Reshaping a nanobody against an Acinetobacter DUF551 protein

The surface this nanobody covers is a patch of beta strand, carrying a phenylalanine, a serine and valines, bordered by loops with many acidic and polar residues. It belongs to a DUF551 domain-containing protein from Acinetobacter, and the sequence here may be a single domain of that protein. All structures and outcomes below are computed, and none is measured in a lab.

Target sequence: MEWISVEAEKPKRNKNVLLNCILRKNGRPLTCIGFWSIEPDEEPVFVLDDNFTELKGVTHWMPLPEPPKN

Starting nanobody: EVQLVESGGGVVQPGGSLRLSCAASGFDLRYHMMYWYRQAAGIERELIAAIVSKTSTIYVDSVKGRFTISRDNSENTMYLQMNSLRAEDTGLYYCARPSRYRFSDNPEDMGIWGQGTLVTVSS

Structure prediction before any mutation:
Amino acid sequence: MEWISVEAEKPKRNKNVLLNCILRKNGRPLTCIGFWSIEPDEEPVFVLDDNFTELKGVTHWMPLPEPPKN
Amino acid sequence: EVQLVESGGGVVQPGGSLRLSCAASGFDLRYHMMYWYRQAAGIERELIAAIVSKTSTIYVDSVKGRFTISRDNSENTMYLQMNSLRAEDTGLYYCARPSRYRFSDNPEDMGIWGQGTLVTVSS
Repeated sequence: MEWISVEAEKPKRNKNVLLNCILRKNGRPLTCIGFWSIEPDEEPVFVLDDNFTELKGVTHWMPLPEPPKN
Repeated sequence: EVQLVESGGGVVQPGGSLRLSCAASGFDLRYHMMYWYRQAAGIERELIAAIVSKTSTIYVDSVKGRFTISRDNSENTMYLQMNSLRAEDTGLYYCARPSRYRFSDNPEDMGIWGQGTLVTVSS
């Protein structure tokens, strides 16, 4: 699997994906789980799955693997 | 159109129960924080319960153990189960969807409000 640039393509709406971002405060990469949020009353943004707040500085994304089967 | 509509308010005796509903349309509530507020006459709206993540809820101390927030994603509806109601629980109850830009419980930072549903606990 390879990282997909957000400038090339956005992930499917509201689907959890792996996100890579560059933190503004220290320039370091952060990898986390989140989604591309599109609502009619808001600007589209990436959102952290953990607390539903906007994540800034997202550069790339990739699909999450399917969960393990039991 | 993005909309929130509360229902289920009414008149109830102290110690009684009510279940409030907050029906969302125009967005999928499972991907948002969702809040319940109440407003007694002459007082500012106060946060009483919230869904703050997929797995986490919070309650103010005055309702903890008596009120339960929940949601049904298939009906796109949030609920507030209110048990052991007291006279001080009388007021207008609102649901709200907060802004994504920062965590805030300040009513002025909510993006969308419902119209409110009245709960009266008669003594």

Numbering runs sequentially along each chain, without an antibody scheme. Every substitution is in the binder, whose three variable loops are CDR1, CDR2 and CDR3. Each trial is compared with the working design, meaning the best so far.

Q: Trial 1 makes p.Tyr31Arg in CDR1 and p.Tyr101Arg in CDR3. What follows when these tyrosines become arginines?

A: The pair is expected to enhance affinity greatly, and both enter the working design. Binder Tyr31 rests against target Asn14 and Phe35. Arg31 keeps the Phe35 contact, hydrogen-bonds to Asn16 and the Asn14 backbone, and forms a salt bridge with Asp49. Binder Tyr101 only grazes target Glu54, whereas Arg101 lies along Val47, Thr53 and Glu54, hydrogen-bonds to Ser37 and pairs backbones with Glu54. The pose shifts, and binder Arg100 gives up contacts with target Ser37, Val47 and Phe52. Long, positive side chains plausibly suit this acid-rimmed patch, though neither substitution can be credited alone.

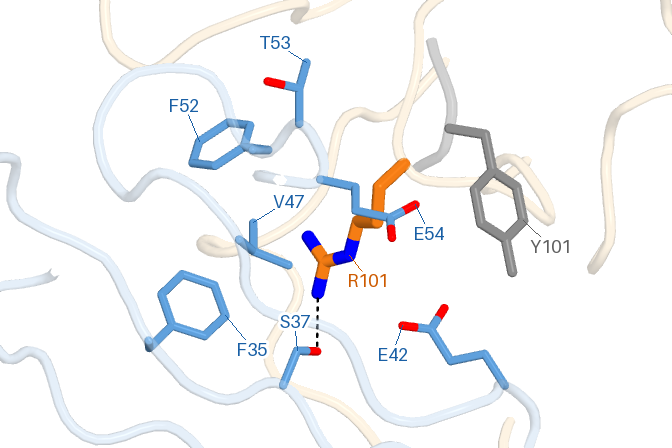
The p.Tyr101Arg site, with the old side chain gray, the new one orange, and target residues including Ser37, Val47, Thr53 and Glu54 blue. In every panel, a dashed line is a polar contact in that particular model; the text goes by what most predictions agree on, which may be fewer bonds.

Q: How does p.Met33Arg, in CDR1, fare in trial 2?

A: It brings a predicted gain and is kept. Binder Met33 contacts target Phe52, while Arg33 also reaches Asn51 and hydrogen-bonds to Thr53, suggesting that a long side chain with a polar tip fits this loop. Meanwhile, binder Arg100 takes target Ser37 back from Arg101, meets Phe35 and forms a salt bridge with Glu39.

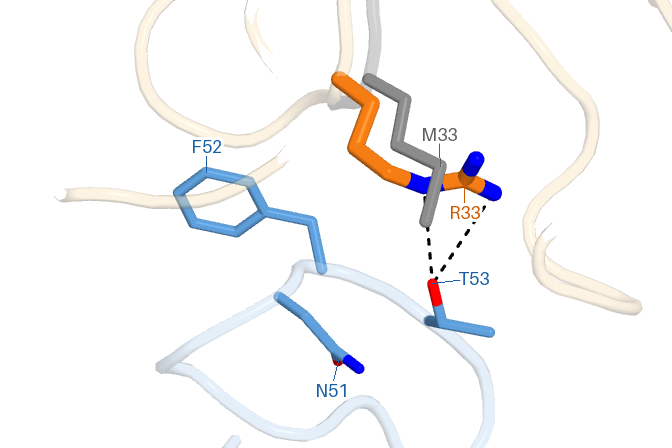
The p.Met33Arg site beside target Asn51, Phe52 and Thr53.

Q: Trial 3 pairs p.Lys54His in CDR2 with p.Arg100Leu in CDR3. What is the effect?

A: The variant is expected to be a weaker binder and is set aside. Binder His54 hydrogen-bonds to target Asp49 but lacks lysine's salt bridge there and its backbone bond to Asp50. Binder Leu100 still touches target Val47, yet cannot reproduce arginine's polar bonds to Ser37 and Glu39. Binder Arg31 also loses its salt bridge with Asp49. Any of these losses may contribute.

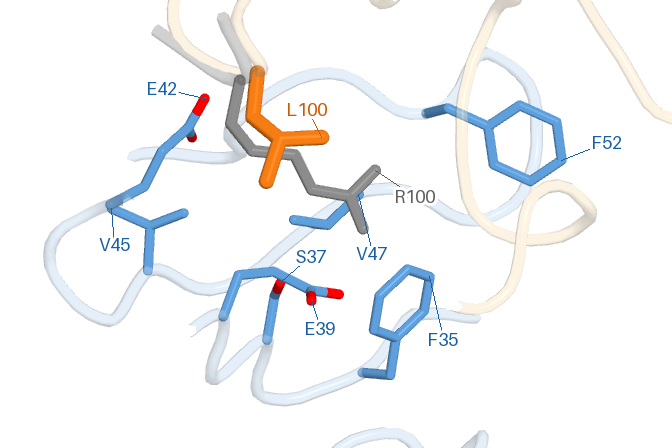
The p.Arg100Leu site among target Ser37, Glu39, Glu42 and Val47.

Q: What does p.Arg100Met do by itself in trial 4?

A: It is predicted to impair binding, so Arg100 stays. That arginine spans target Phe35, Val45 and Val47 while bonding to Ser37, Glu39 and the backbones of Phe52 and Glu54. Methionine merely brushes Glu42. Binder Arg101 picks up target Ser37, Val47 and a salt bridge to Glu42, apparently without making up the difference.

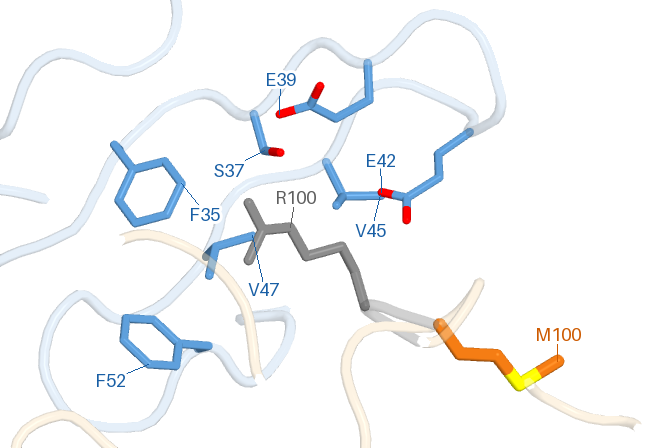
The p.Arg100Met site with target Phe35, Ser37, Glu39, Glu42 and Val47.

Q: Trial 5 combines p.Arg30Trp, p.Lys54Tyr and p.Arg100Asn, one in each CDR. How does it compare?

A: Predicted affinity is essentially unchanged, and the working design stands. Either residue at binder position 30 only skims target Phe52. Binder Tyr54 stays against Asp49 and Phe52, with a hydrogen bond replacing the salt bridge. Binder Asn100 makes just a backbone hydrogen bond to target Glu42, but neighbouring Arg101 takes over Phe35, Ser37 and Glu39. This handover may cushion the change, and suggests that either arginine can serve that site.

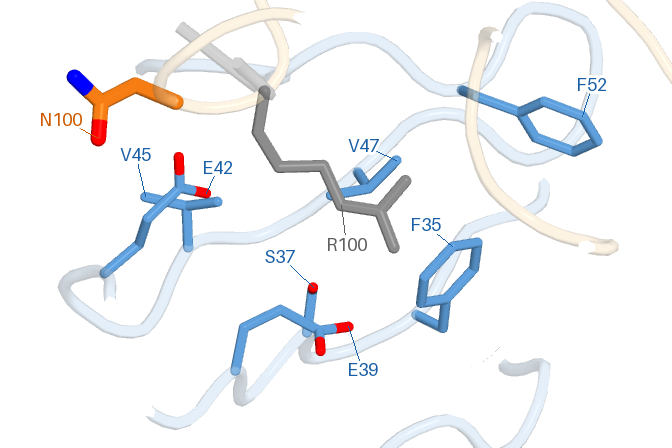
The p.Arg100Asn site with target Phe35, Ser37, Glu39 and Glu42.

Q: In trial 6, CDR3 receives p.Arg102Ser, p.Asn106Ser and p.Ile112Leu. What happens?

A: Together they are predicted to improve binding, and all are carried forward. Binder Arg102 and Ile112 have only glancing contact with target Thr53 and Asp41, respectively, and neither Asn106 nor any of the new residues touches the target steadily. Elsewhere, binder Arg100 gains contact with target Glu42, while several polar links lapse, including binder Arg31 to Asp49 and binder Arg33 to Thr53. The contacts do not explain this result.

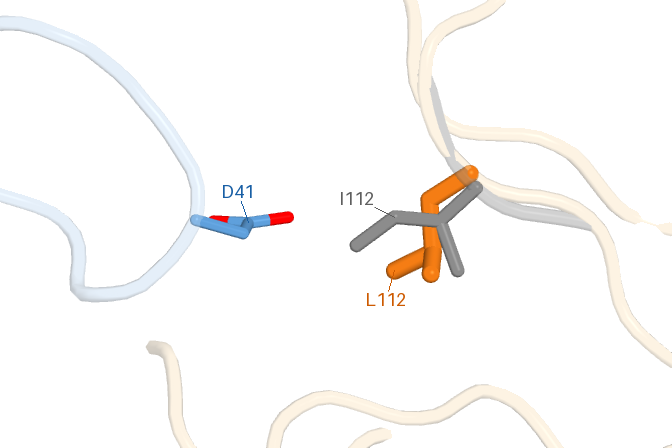
The p.Ile112Leu site near target Asp41.

Q: What comes of p.Lys54Gly, in CDR2, in trial 7?

A: The result is a predicted loss, and lysine is retained. Binder Lys54 lies against target Asp49, Asp50 and Phe52, with a salt bridge to Asp49 and a backbone hydrogen bond to Asp50. Glycine hardly reaches Phe52, and binder Ser53 loses target Asn51. CDR2 probably needs a substantial side chain here to hold this target loop.

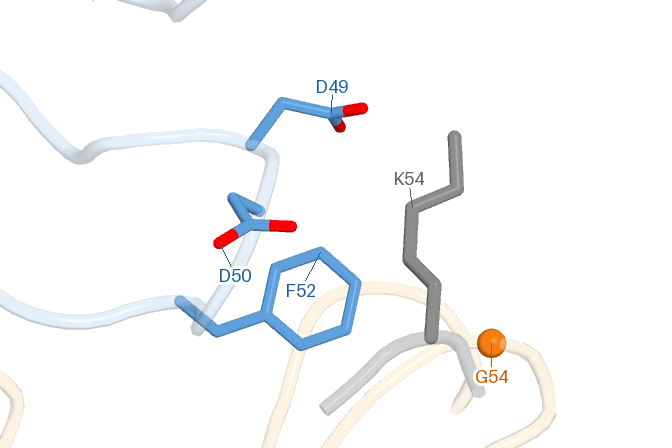
The p.Lys54Gly site facing target Asp49, Asp50 and Phe52.

Q: Trial 8 makes p.Phe27Asp and p.His32Phe in CDR1, plus p.Ser99Asn in CDR3. Which way does it go?

A: The set is expected to reduce affinity sharply and is dropped. Binder Phe27 is only marginally in touch with target Glu39, but Asp27 puts a like charge close to it. Binder Phe32 still meets Glu39 without histidine's hydrogen bond, and Asn99 meets target Glu42 without serine's. Binder Arg97 also loses its salt bridge to Asp41. Repulsion and carboxylates deprived of partners are likely causes, although their shares are unknown.

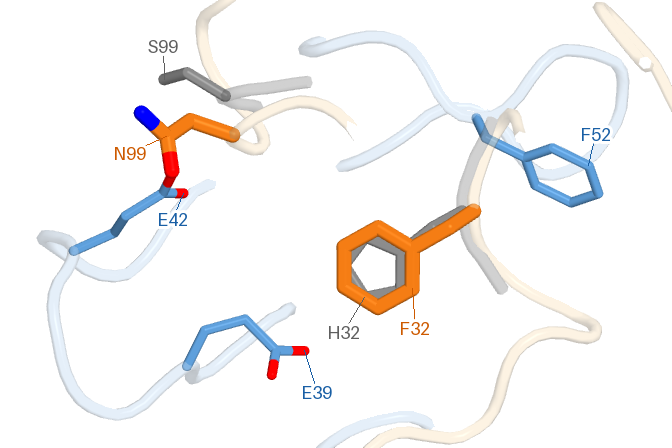
The p.His32Phe and p.Ser99Asn sites with target Glu39, Glu42 and Phe52.

Q: Trial 9 joins p.Leu29Ser in CDR1 to p.Phe103Pro and p.Asp105Leu in CDR3. What is the outcome?

A: This variant is expected to be a stronger binder and becomes the working design. Binder positions 29 and 105 have no steady target contact before or after, and Pro103 sits against target Thr53 as phenylalanine does. Binder Arg31 regains its Asp49 salt bridge, and Arg101 replaces Arg100 at target Phe35, Ser37 and Glu39. Proline may stiffen CDR3, and removing an aspartate may help near an acidic surface, but neither idea is tested alone.

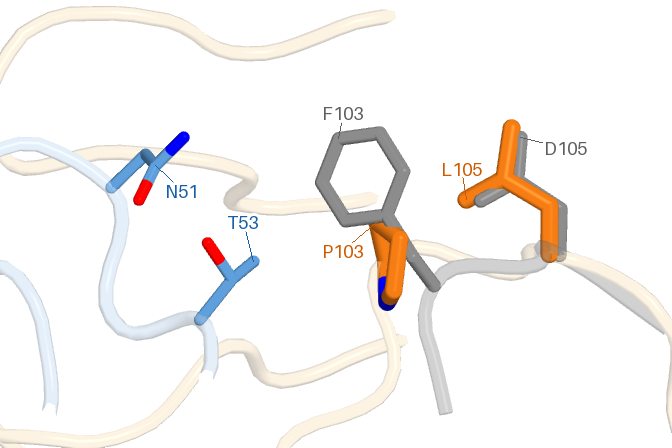
The p.Phe103Pro and p.Asp105Leu sites with target Asn51 and Thr53.

Q: How does the design respond to p.Arg30Val, in CDR1, in trial 10?

A: The substitution is predicted to impair binding and is not adopted. Both side chains scarcely meet target Phe52, so direct contacts offer no explanation. In CDR3, binder Arg100 displaces Arg101 from target Phe35 and Ser37, and Arg101 loses its Glu39 salt bridge. The effect may therefore be indirect.

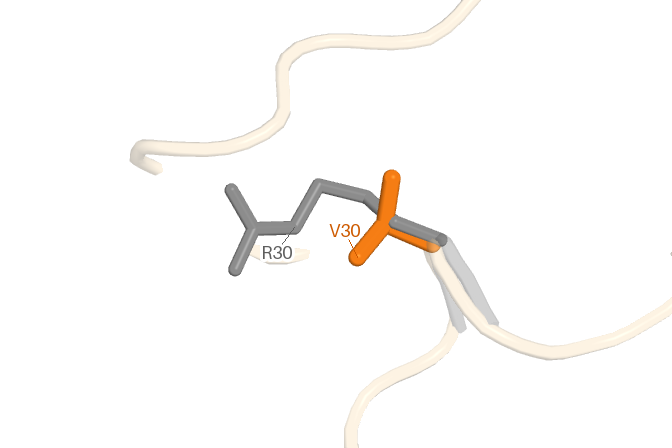
The p.Arg30Val site, with no target residue close enough to be drawn.

Q: Trial 11 introduces p.Gly26Glu and p.Arg31Ser in CDR1, with p.Arg97Thr in CDR3. What results?

A: A large predicted loss results, and the working design is unchanged. The variant cannot be placed reliably on the target, so its contacts are unknown. It gives up binder Arg31, which engages target Asn14, Asn16, Phe35 and Asp49, and binder Arg97, which forms salt bridges with Asp41 and Glu42. It also adds an acid where Gly26 lies near target Glu39. Poorer charge matching is a reasonable inference.

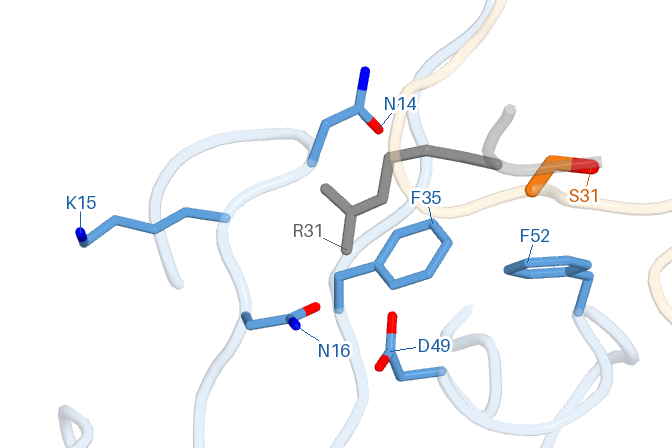
The p.Arg31Ser site, with the variant laid onto the earlier design's pose, near target Asn14, Asn16, Phe35 and Asp49.

Q: What do p.Arg33Phe in CDR1 and p.Arg100His in CDR3 do in trial 12?

A: They are expected to reduce affinity, and neither is kept. Binder Phe33 touches target Asn51 and Phe52, where arginine touches Phe52 and Thr53. Binder Arg100 by now offers only a backbone bond to Glu42, while His100 reaches Val47, Phe52 and Glu54. However, binder Arg101 loses target Phe35 and Ser37, so histidine's new contacts may come at its neighbour's expense.

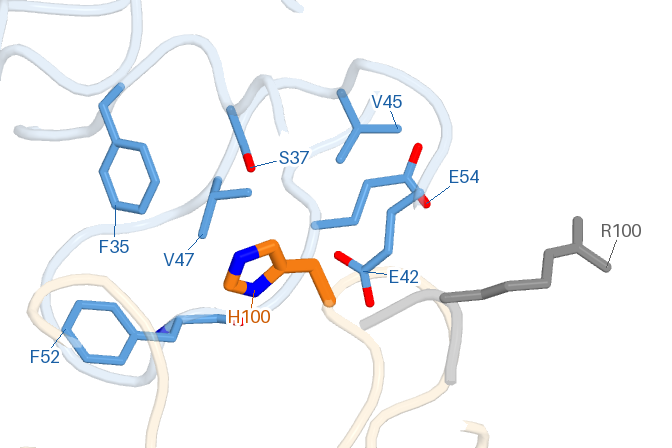
The p.Arg100His site, with the old binder laid onto the new pose, among target Glu42, Val47, Phe52 and Glu54.

Q: Trial 13 makes p.Arg33Asn alone. How does it turn out?

A: The variant is expected to be a weaker binder, so Arg33 remains. Asparagine keeps target Phe52 and hydrogen-bonds to the Asn51 backbone but no longer reaches Thr53. Binder Lys54 loses some contact with Asp50, and Arg101 yields Phe35 and Ser37 to Arg100. Since methionine also trails arginine here, reach combined with positive charge seems to matter.

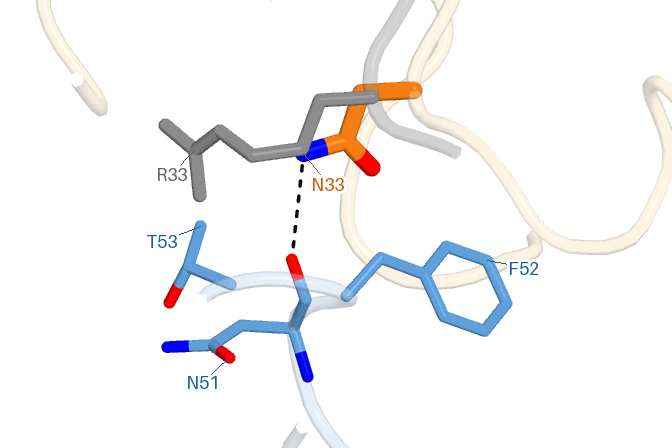
The p.Arg33Asn site beside target Asn51, Phe52 and Thr53.

Q: Trial 14 combines p.Phe27His in CDR1 with p.Arg97Asn and p.Arg101Ile in CDR3. What is the effect?

A: The combination is predicted to impair binding severely and is discarded. No dependable arrangement of the complex emerges. Binder Phe27 has little target contact to lose, but Arg97 pairs with target Asp41 and Glu42, and Arg101 stretches across Phe35 and Val47 while bonding to Ser37 and Glu39. Shorter, uncharged replacements probably cannot fill those roles.

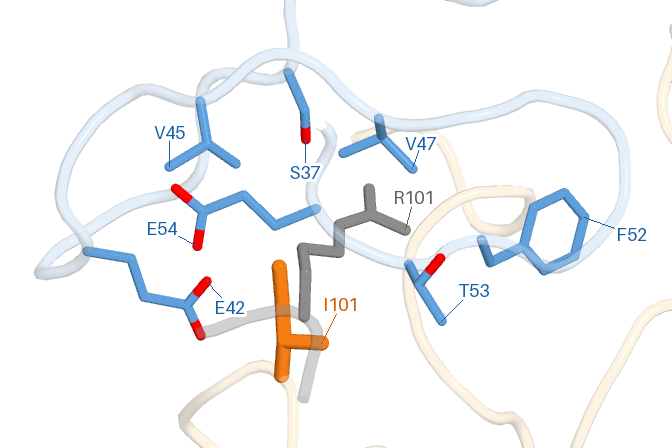
The p.Arg101Ile site with target Ser37, Val47, Thr53 and Glu54.

Q: In trial 15, what follows from p.Val52Tyr in CDR2 and p.Arg97Met in CDR3?

A: There is a large predicted loss, and both are left behind. The binder's placement is again too uncertain to read. Methionine cannot form the salt bridges of binder Arg97 with target Asp41 and Glu42, and tyrosine adds bulk where binder Val52 just grazes Asn51. Every variant lacking Arg97 fares similarly, which implicates that residue, though it is never changed alone.

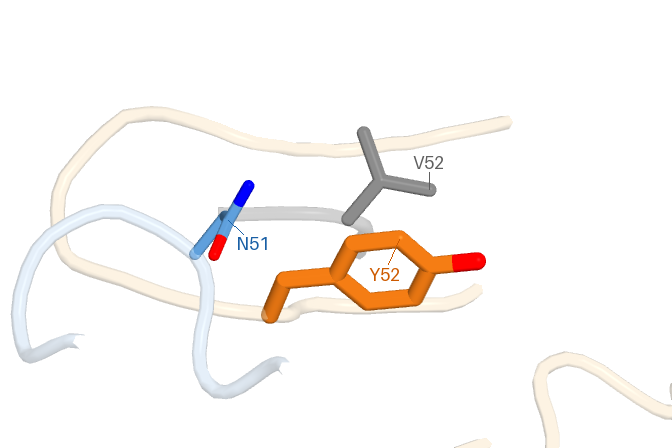
The p.Val52Tyr site near target Asn51.

Q: Trial 16 makes p.Arg31Tyr and p.Arg33Gln in CDR1, with p.Pro103Phe in CDR3. How does it compare?

A: These substitutions are expected to reduce affinity greatly, and none is carried forward. Binder Tyr31 leans on target Asn14 and Phe35 without arginine's hydrogen bonds or Asp49 salt bridge. Binder Gln33 trades Thr53 for a bond to the Asn51 backbone, and Phe103 lacks proline's Thr53 contact. Binder Arg101 also leaves Phe35 and Ser37. Losing the CDR1 arginines plausibly contributes, but the effects cannot be separated.

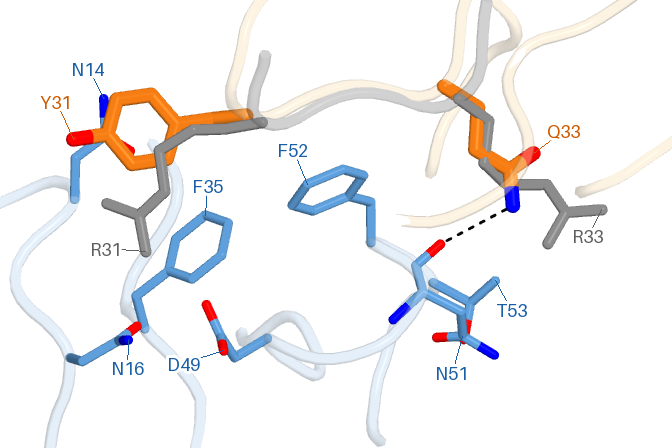
The p.Arg31Tyr and p.Arg33Gln sites with target Asn14, Asn16, Phe35, Asp49, Asn51, Phe52 and Thr53.

The best design overall comes from trial 9. It carries p.Leu29Ser, p.Tyr31Arg, p.Met33Arg, p.Tyr101Arg, p.Arg102Ser, p.Phe103Pro, p.Asp105Leu, p.Asn106Ser and p.Ile112Leu. Its interface is modelled with confidence, and it is expected to be a much stronger binder than the starting nanobody.

Final sequence: EVQLVESGGGVVQPGGSLRLSCAASGFDSRRHRMYWYRQAAGIERELIAAIVSKTSTIYVDSVKGRFTISRDNSENTMYLQMNSLRAEDTGLYYCARPSRRSPSLSPEDMGLWGQGTLVTVSS

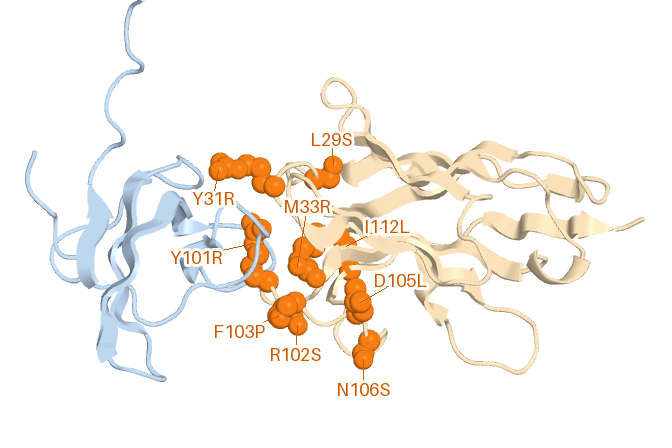
The whole final complex, with the target pale blue, the binder pale orange, and side chains that differ from the start as orange spheres.

Against this target, the predictions favor long, positive side chains that can lie across hydrophobic residues and bond to the polar ones around them. Binder Arg31 serves target Asn14, Asn16, Phe35 and Asp49, binder Arg33 covers Phe52 and Thr53, and binder Arg97 pairs with Asp41 and Glu42. The site around target Phe35, Ser37 and Glu39 draws an arginine from binder position 100 or 101, and the best design keeps both. Binder position 32 appears to suit a hydrogen-bond donor for Glu39, and position 54 a side chain such as lysine that reaches Asp49 and Phe52.

The predictions argue against acids near target Glu39, glycine at binder position 54, and replacing the interface arginines, especially several that serve different sites. They also favor Arg30 over valine, and the grouped CDR3 changes, so positions with little direct contact should not be assumed neutral.